The surface this antibody covers is made of helices and an adjoining loop, with exposed hydrophobic side chains lying among charged ones. It belongs to a DUF4351 domain-containing protein from Nonomuraea, and the sequence here may be just one domain.

The target: MATETYLYQSEYARSLIAKGEVRGEAESVLKLLSMRGIPVSDDARERVLSCGDVATLDAWLQRAIVVESAEELFA

The starting antibody Fv: VH: EVQLLESGGDLIQPGGSLRLSCAASGVTISKNQMSWVRQAPGKGLEWVSIILAQGMTFYADSVKGRFTISRDNSKNTLYLQMHSLRAEDTAVYYCARFTLRKDGTVWGKGTTVTVSS VL: DIVMTQSPSFLSASVGDRVTITCRASQGISRVLAWYQQKPGKAPKLLIQAASTLRSGVPSRFSGSGSGTEFTLTISSLQPEDFATYYCQQGLVLPFTFGQGTKVEIK

The predicted pose of the binder on its target:
Amino acid sequence: MATETYLYQSEYARSLIAKGEVRGEAESVLKLLSMRGIPVSDDARERVLSCGDVATLDAWLQRAIVVESAEELFA
Amino acid sequence: EVQLLESGGDLIQPGGSLRLSCAASGVTISKNQMSWVRQAPGKGLEWVSIILAQGMTFYADSVKGRFTISRDNSKNTLYLQMHSLRAEDTAVYYCARFTLRKDGTVWGKGTTVTVSS
Amino acid sequence: DIVMTQSPSFLSASVGDRVTITCRASQGISRVLAWYQQKPGKAPKLLIQAASTLRSGVPSRFSGSGSGTEFTLTISSLQPEDFATYYCQQGLVLPFTFGQGTKVEIK
Repeated sequence: MATETYLYQSEYARSLIAKGEVRGEAESVLKLLSMRGIPVSDDARERVLSCGDVATLDAWLQRAIVVESAEELFA
Repeated sequence: EVQLLESGGDLIQPGGSLRLSCAASGVTISKNQMSWVRQAPGKGLEWVSIILAQGMTFYADSVKGRFTISRDNSKNTLYLQMHSLRAEDTAVYYCARFTLRKDGTVWGKGTTVTVSS
Repeated sequence: DIVMTQSPSFLSASVGDRVTITCRASQGISRVLAWYQQKPGKAPKLLIQAASTLRSGVPSRFSGSGSGTEFTLTISSLQPEDFATYYCQQGLVLPFTFGQGTKVEIK
């Protein structure tokens, strides 16, 4: 009883951490573009914030270092 | 019209220090992403470092902690400060402005660094 | 890091030949691919940017194509001044990476 409940709560906590990490990474992409002075449209912002794929967000973060426009992020 | 001219390459012993300069004309260094790229004798090209327009800097793993990229915007000049030089740092060093914009990527003429006992 | 692999590494050809050099990226780079020509003792010279856009002043016998992971540089009719080493380069992410080069020599 207690052991199964503890394991279930631990899995739930890990799920929340993973969702927070995805959201945090998306916000980091947008923060980097903002710090670089790259204009980001509402559509581009929504596209980044709604992305749930860590691999895609990792790729966009790497591109955000050198892109000269927000559109280059999604190339 | 865009010209990049590197200087400061020399023969130096392992463990030594050098500062390379890149004087720019026809391009404003503070408004561009500026890079250093090197080419060892008879070898291919290796990106070394970049300074972004807003001043953020990034380095290849092979030079992190030993090399520092900087600029003097009033002189429109890019620098590469090199410390703890090793034989594998022997190369021609180019400054370059990489871009996807129509004005295109530009390379300097290069300056030679030789690290040898 | 994105590994750029050129093929062939070495090519022997005659004036007038059609030459094709291939560049493959280990990950998709969209069209963020440049081609450079380099002669001994000289800096690289930009031939093509964005996979297929020819630089002003580069002869029209040079052309580029490709997207994603596979790219080609074509010289439609090789001229004496085209004997050089050619490099591809990805500019999408740091570190910027180059192919190992293709040396084109006279047969």

Every structure and binding outcome below is computed, and none has been measured. Numbering runs sequentially along each chain instead of following an antibody scheme. Binder residues are labelled heavy or light, and unlabelled ones belong to the target.

At the outset, heavy CDR-H2 and light CDR-L3 meet the target's I65 and V66, with R36 and R63 on the flanks, while heavy CDR-H3 engages E68. Each mutant is made from the running best and compared with it.

What heavy I29L/Q54N does to predicted binding is leave it about as is. Heavy position 29 has no stable contact either way. Heavy N54 stays against R36, as the glutamine did, and adds a hydrogen bond to the M35 backbone, while heavy Q33 loses its packing with V66. Gain and loss may cancel, and the starting design stays.

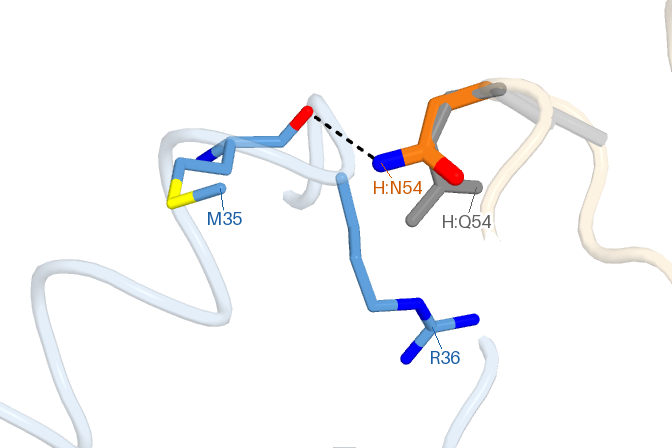
Heavy Q54N beside the target's M35 and R36, with the old side chain gray, the new one orange and target residues blue. In every panel, a dashed line is a polar contact in that particular model; a bond that most other predictions lack is treated as absent in the text.

For the heavy Q33K and light V32I mutant, the computed strength of binding grows. Heavy Q33 in CDR-H1 hydrogen-bonds to R36 and the V66 backbone. Lysine gives up those bonds, rests against V66 and forms a salt bridge with E68. Heavy M56 also replaces heavy L52 against R36. Light position 32 makes no lasting contact before or after, so the charge pair is the likelier explanation, though it is not isolated. Both edits carry forward.

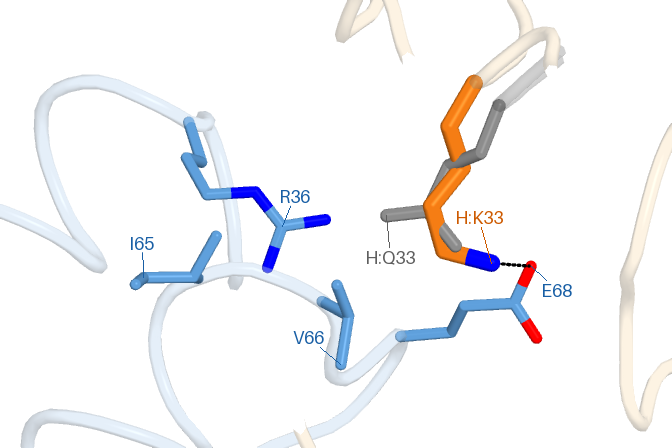
Heavy Q33K with the target's R36, I65, V66 and E68.

The predicted affinity of heavy L100G with light L94T comes out far behind the running best. Heavy L100 lies against E72 and hydrogen-bonds to E68 through its backbone, while light L94 covers I65 and V66. With a flexible glycine and a small polar threonine, the complex has no reliable placement. Either loss could be responsible.

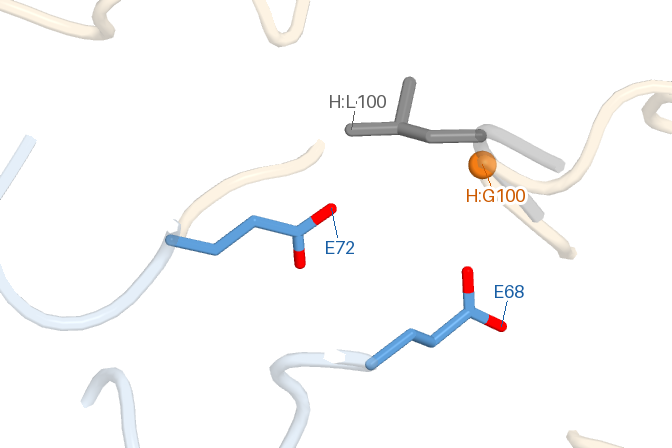
Heavy L100G with the target's E68 and E72.

If heavy F58M and light F96W are introduced, binding is expected to weaken sharply. The new side chains still meet I65 and V66 respectively, but heavy K33 leaves V66, heavy M56 leaves R36, and heavy R101 loses its salt bridge to E68. Reshaping these hydrophobic contacts seems to unsettle their neighbors.

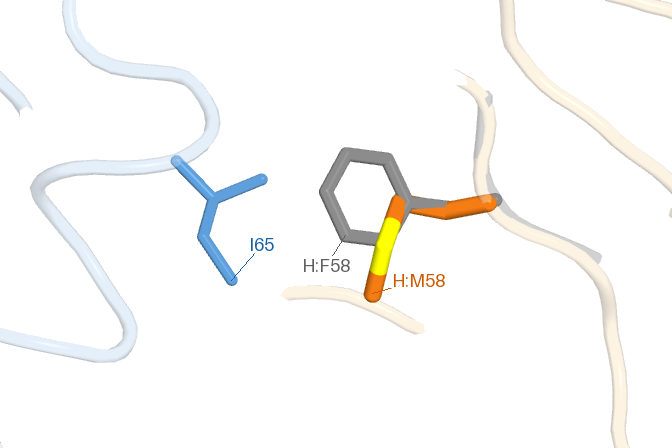
Heavy F58M next to the target's I65.

When light L94A is introduced alone, predicted binding is greatly weakened. Leucine reaches from CDR-L3 to both I65 and V66, and with alanine no dependable complex emerges. A methyl group is probably too short to cover that patch.

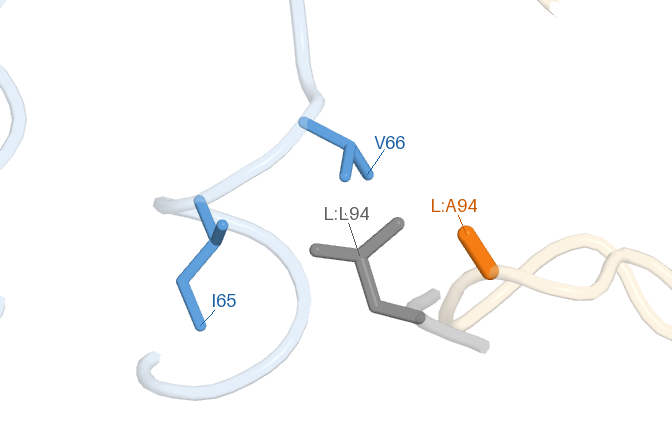
Light L94A with the target's I65 and V66.

What light L94V does to modelled binding is cut it just as decisively, again leaving the docking uncertain. Valine is hydrophobic but shorter than leucine, and it branches closer to the backbone. The patch at I65 and V66 appears to need reach and shape as well as a nonpolar partner.

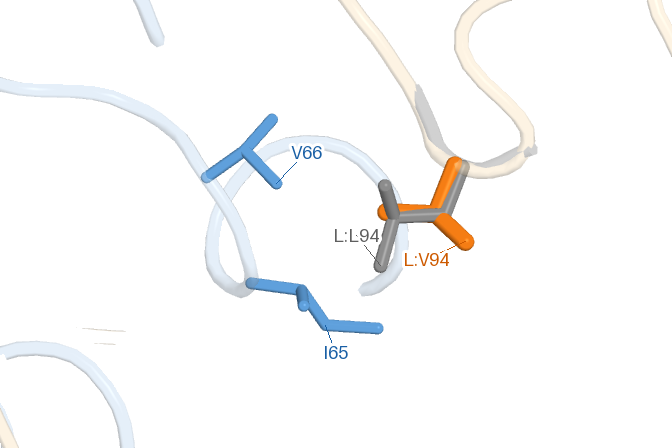
Light L94V, laid onto the earlier design's pose, with the target's I65 and V66.

For heavy L52F, the predicted strength of binding shrinks drastically. The leucine in CDR-H2 sits against I65, and the phenylalanine mutant finds no convincing arrangement on the target. A larger, rigid ring may simply not fit.

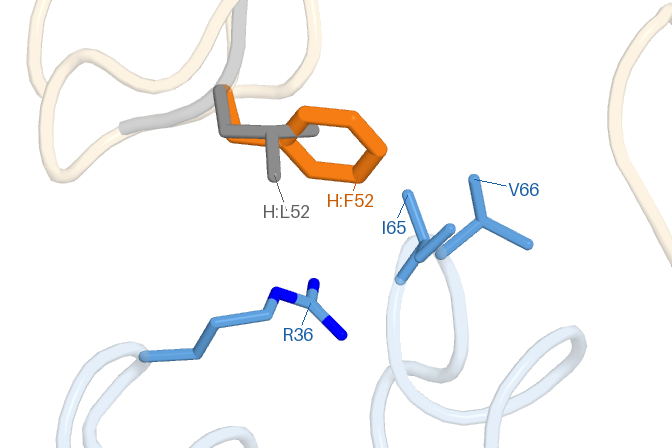
Heavy L52F, laid onto the earlier design's pose, with the target's R36, I65 and V66.

The computed affinity of heavy F58N comes out behind. Phenylalanine offers I65 a broad nonpolar face, whereas the small, polar asparagine only grazes it. The salt bridge from heavy K33 to E68 disappears too, suggesting that the ring helps seat the wider interface.

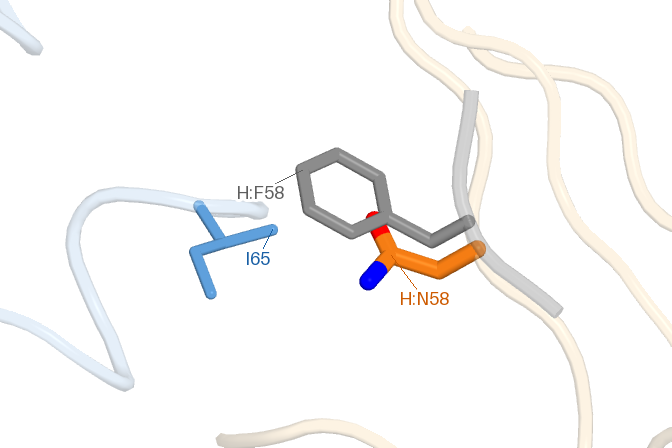
Heavy F58N next to the target's I65.

If heavy K33Q/M56L goes in, binding is predicted to fall a long way. Glutamine regains its hydrogen bonds to R36 and the V66 backbone, but can only rest against E68 without pairing charges. Heavy M56 lies along the target's L32 and R36, and leucine holds on to neither. The restored bonds apparently cannot cover the combined losses.

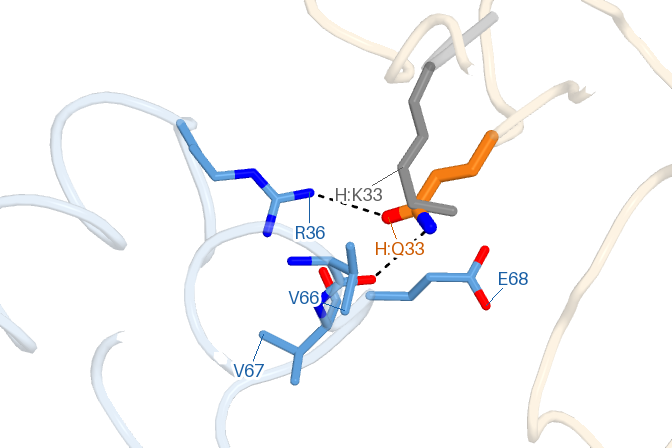
Heavy K33Q with the target's R36, V66, V67 and E68.

When light F96I is introduced, modelled binding is much weakened. The phenylalanine presses against V66, but isoleucine makes no consistent target contact. Heavy K33 loses both V66 and E68, and heavy L52 shifts from I65 to R36. The ring seems to support contacts well beyond its own.

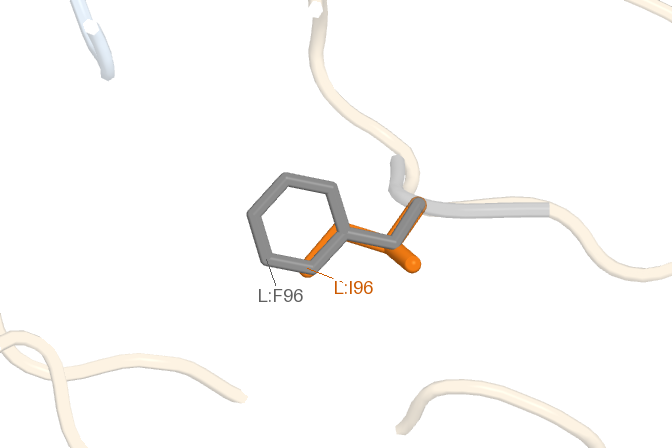
Light F96I, with the old binder laid onto the new pose and no target residue close enough to draw.

What light L92D/F96Y does to predicted binding is weaken it. Light D92 turns a packing contact with R63 into a salt bridge, heavy Q54 hydrogen-bonds to R36, and light I32 reaches R63 and A75. However, light Y96 only brushes V66, heavy K33 loses V66 and E68, and heavy L52 leaves I65. Gains around the edge seem not to repay a looser center, though the aspartate is never tested alone.

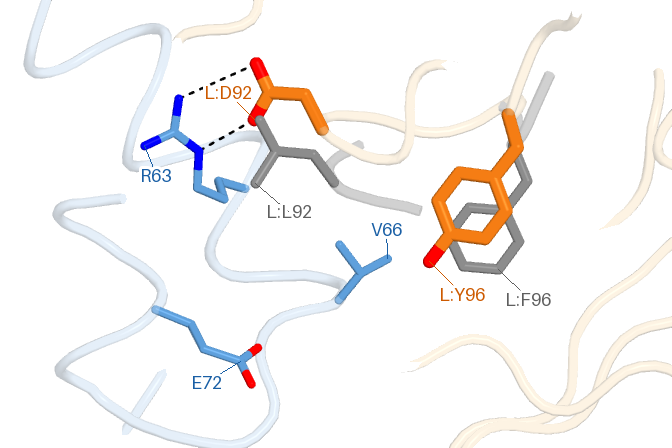
Light L92D/F96Y with the target's R63, V66 and E72.

For light S30G/G91S, the computed strength of binding grows. Removing the serine side chain in CDR-L1 loosens the contact of light position 30 with A75, and light position 91 stays at the fringe of V66. The gains appear nearby, where light I32 meets E72 and light L92 meets A75. The loops may settle more snugly, although neither edit can be credited separately. Both carry forward.

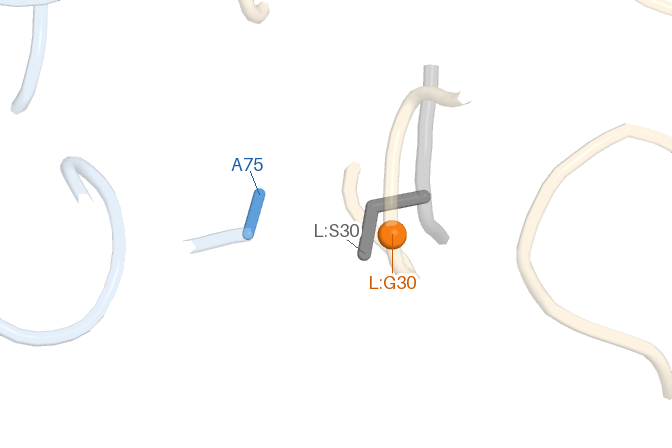
Light S30G beside the target's A75.

The predicted affinity of heavy Q54I comes out ahead of the running best. Glutamine at this stage lies against R36 and hydrogen-bonds to its backbone. Isoleucine keeps only the packing, plausibly suiting the hydrocarbon stretch of the arginine side chain. The edit carries forward, even though heavy K33 now sits near the like charge of R36.

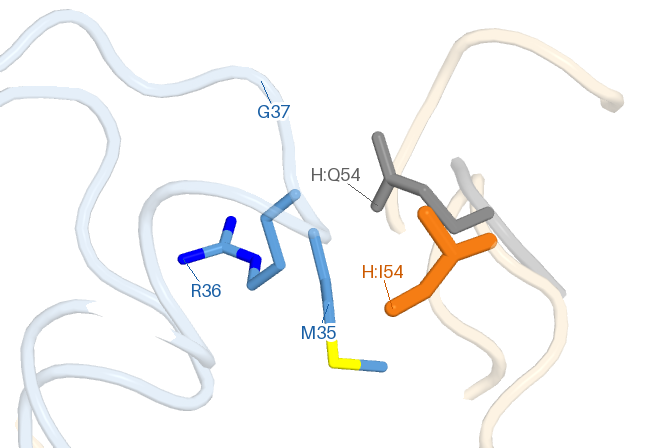
Heavy Q54I with the target's M35, R36 and G37.

If heavy K33P and light S91N are introduced, binding is expected to drop steeply, and no trustworthy complex is found. Proline cannot replace the salt bridge to E68 and constrains the backbone, while asparagine adds polar bulk near V66. The damage could come from either.

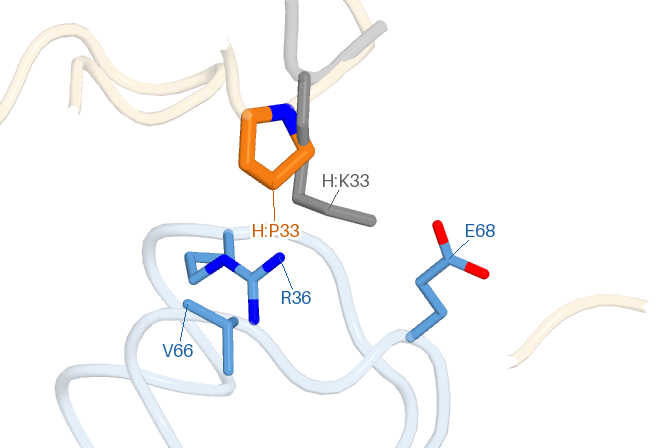
Heavy K33P with the target's R36, V66 and E68.

When heavy T99E and light L94M are introduced, predicted binding is severely weakened, with no settled binding mode. Heavy T99 hydrogen-bonds to E68, so glutamate there would probably bring two negative charges together. Methionine also replaces the branched leucine against V66 with a more flexible chain. Their effects cannot be separated.

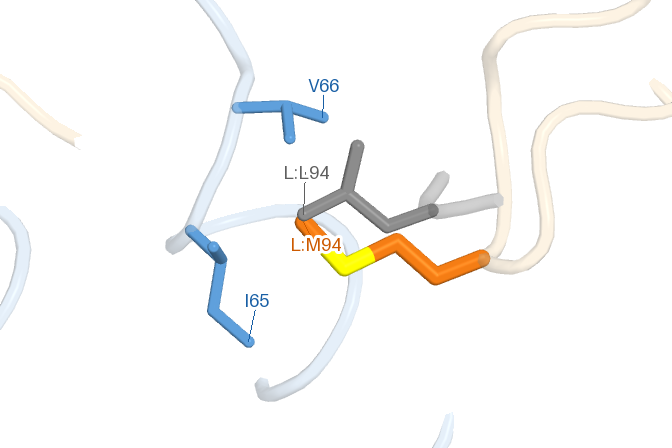
Light L94M with the target's I65 and V66.

What heavy K33M with light G30S does to modelled binding is reduce it greatly. Methionine touches V66 and E68 and avoids the like charge of R36, but forms no salt bridge. Light S30 hydrogen-bonds to the A75 backbone, while light I32 loses E72 and light L92 loses A75. This fits a role for both the lysine and the glycine without apportioning it.

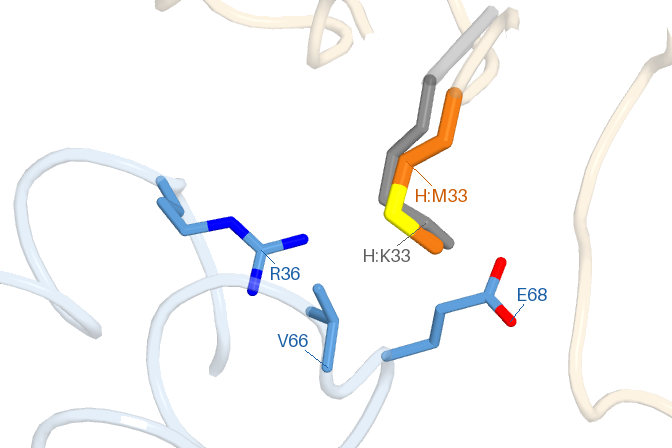
Heavy K33M with the target's R36, V66 and E68.

For heavy F98D, the predicted strength of binding shrinks. Old and new side chains at this CDR-H3 position only skim E68, while heavy K33 trades its packing on V66 for packing on E68. Acid near acid may hurt, but losing the ring's shape could matter as much.

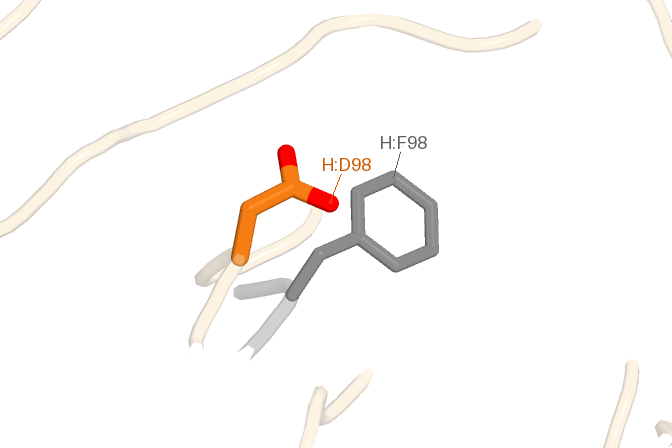
Heavy F98D, with no target residue close enough to draw.

The computed affinity of heavy F98W also comes out behind. Tryptophan stays marginal to E68, and heavy K33 makes the same shift away from V66, although heavy R101 gains a backbone hydrogen bond to E68. Since a neutral replacement hurts too, phenylalanine may help position its neighbors. Its direct contacts explain little.

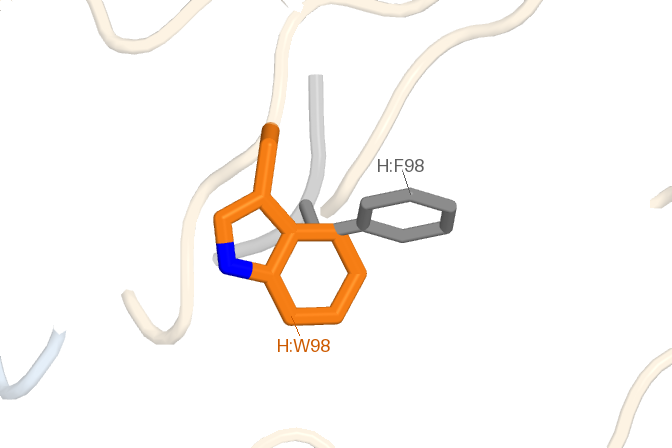
Heavy F98W, with no target residue close enough to draw.

The best design overall carries heavy Q33K/Q54I and light S30G/V32I/G91S. It is predicted to bind far better than the start, with a confidently modelled interface.

Its sequence: VH: EVQLLESGGDLIQPGGSLRLSCAASGVTISKNKMSWVRQAPGKGLEWVSIILAIGMTFYADSVKGRFTISRDNSKNTLYLQMHSLRAEDTAVYYCARFTLRKDGTVWGKGTTVTVSS VL: DIVMTQSPSFLSASVGDRVTITCRASQGIGRILAWYQQKPGKAPKLLIQAASTLRSGVPSRFSGSGSGTEFTLTISSLQPEDFATYYCQQSLVLPFTFGQGTKVEIK

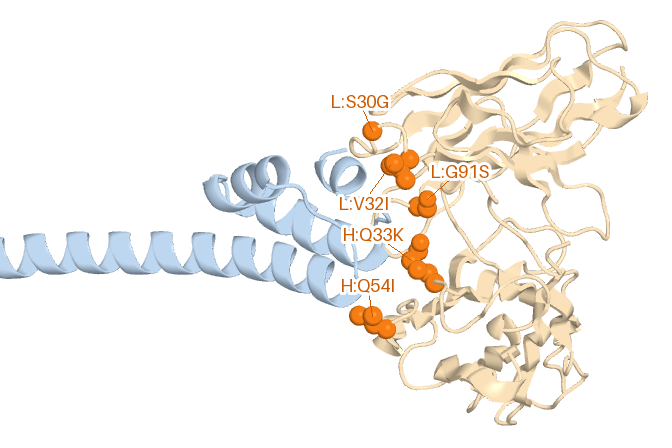
The final complex, with the target pale blue, the binder pale orange and side chains that differ from the start as orange spheres.

The predictions favor a closely fitted hydrophobic cover for the target's I65 and V66: leucine at heavy 52 and light 94, and phenylalanine at heavy 58 and light 96. Every mutant that alters one of these fares worse, even when the replacement is hydrophobic. Beside that patch, E68 is best served by positive charges and hydrogen-bond donors, namely heavy K33, R101, T99 and the backbone of heavy L100.

At the rim, the models prefer isoleucine at heavy 54 against R36, and the pairing of light G30 with light S91, which accompanies light I32 reaching E72 and light L92 reaching A75. Light L92 and V93 also cover R63. The predictions argue against resizing the central side chains, replacing heavy F98, placing acids near E68, or accepting a new polar bond at the edge at the cost of packing on I65 and V66.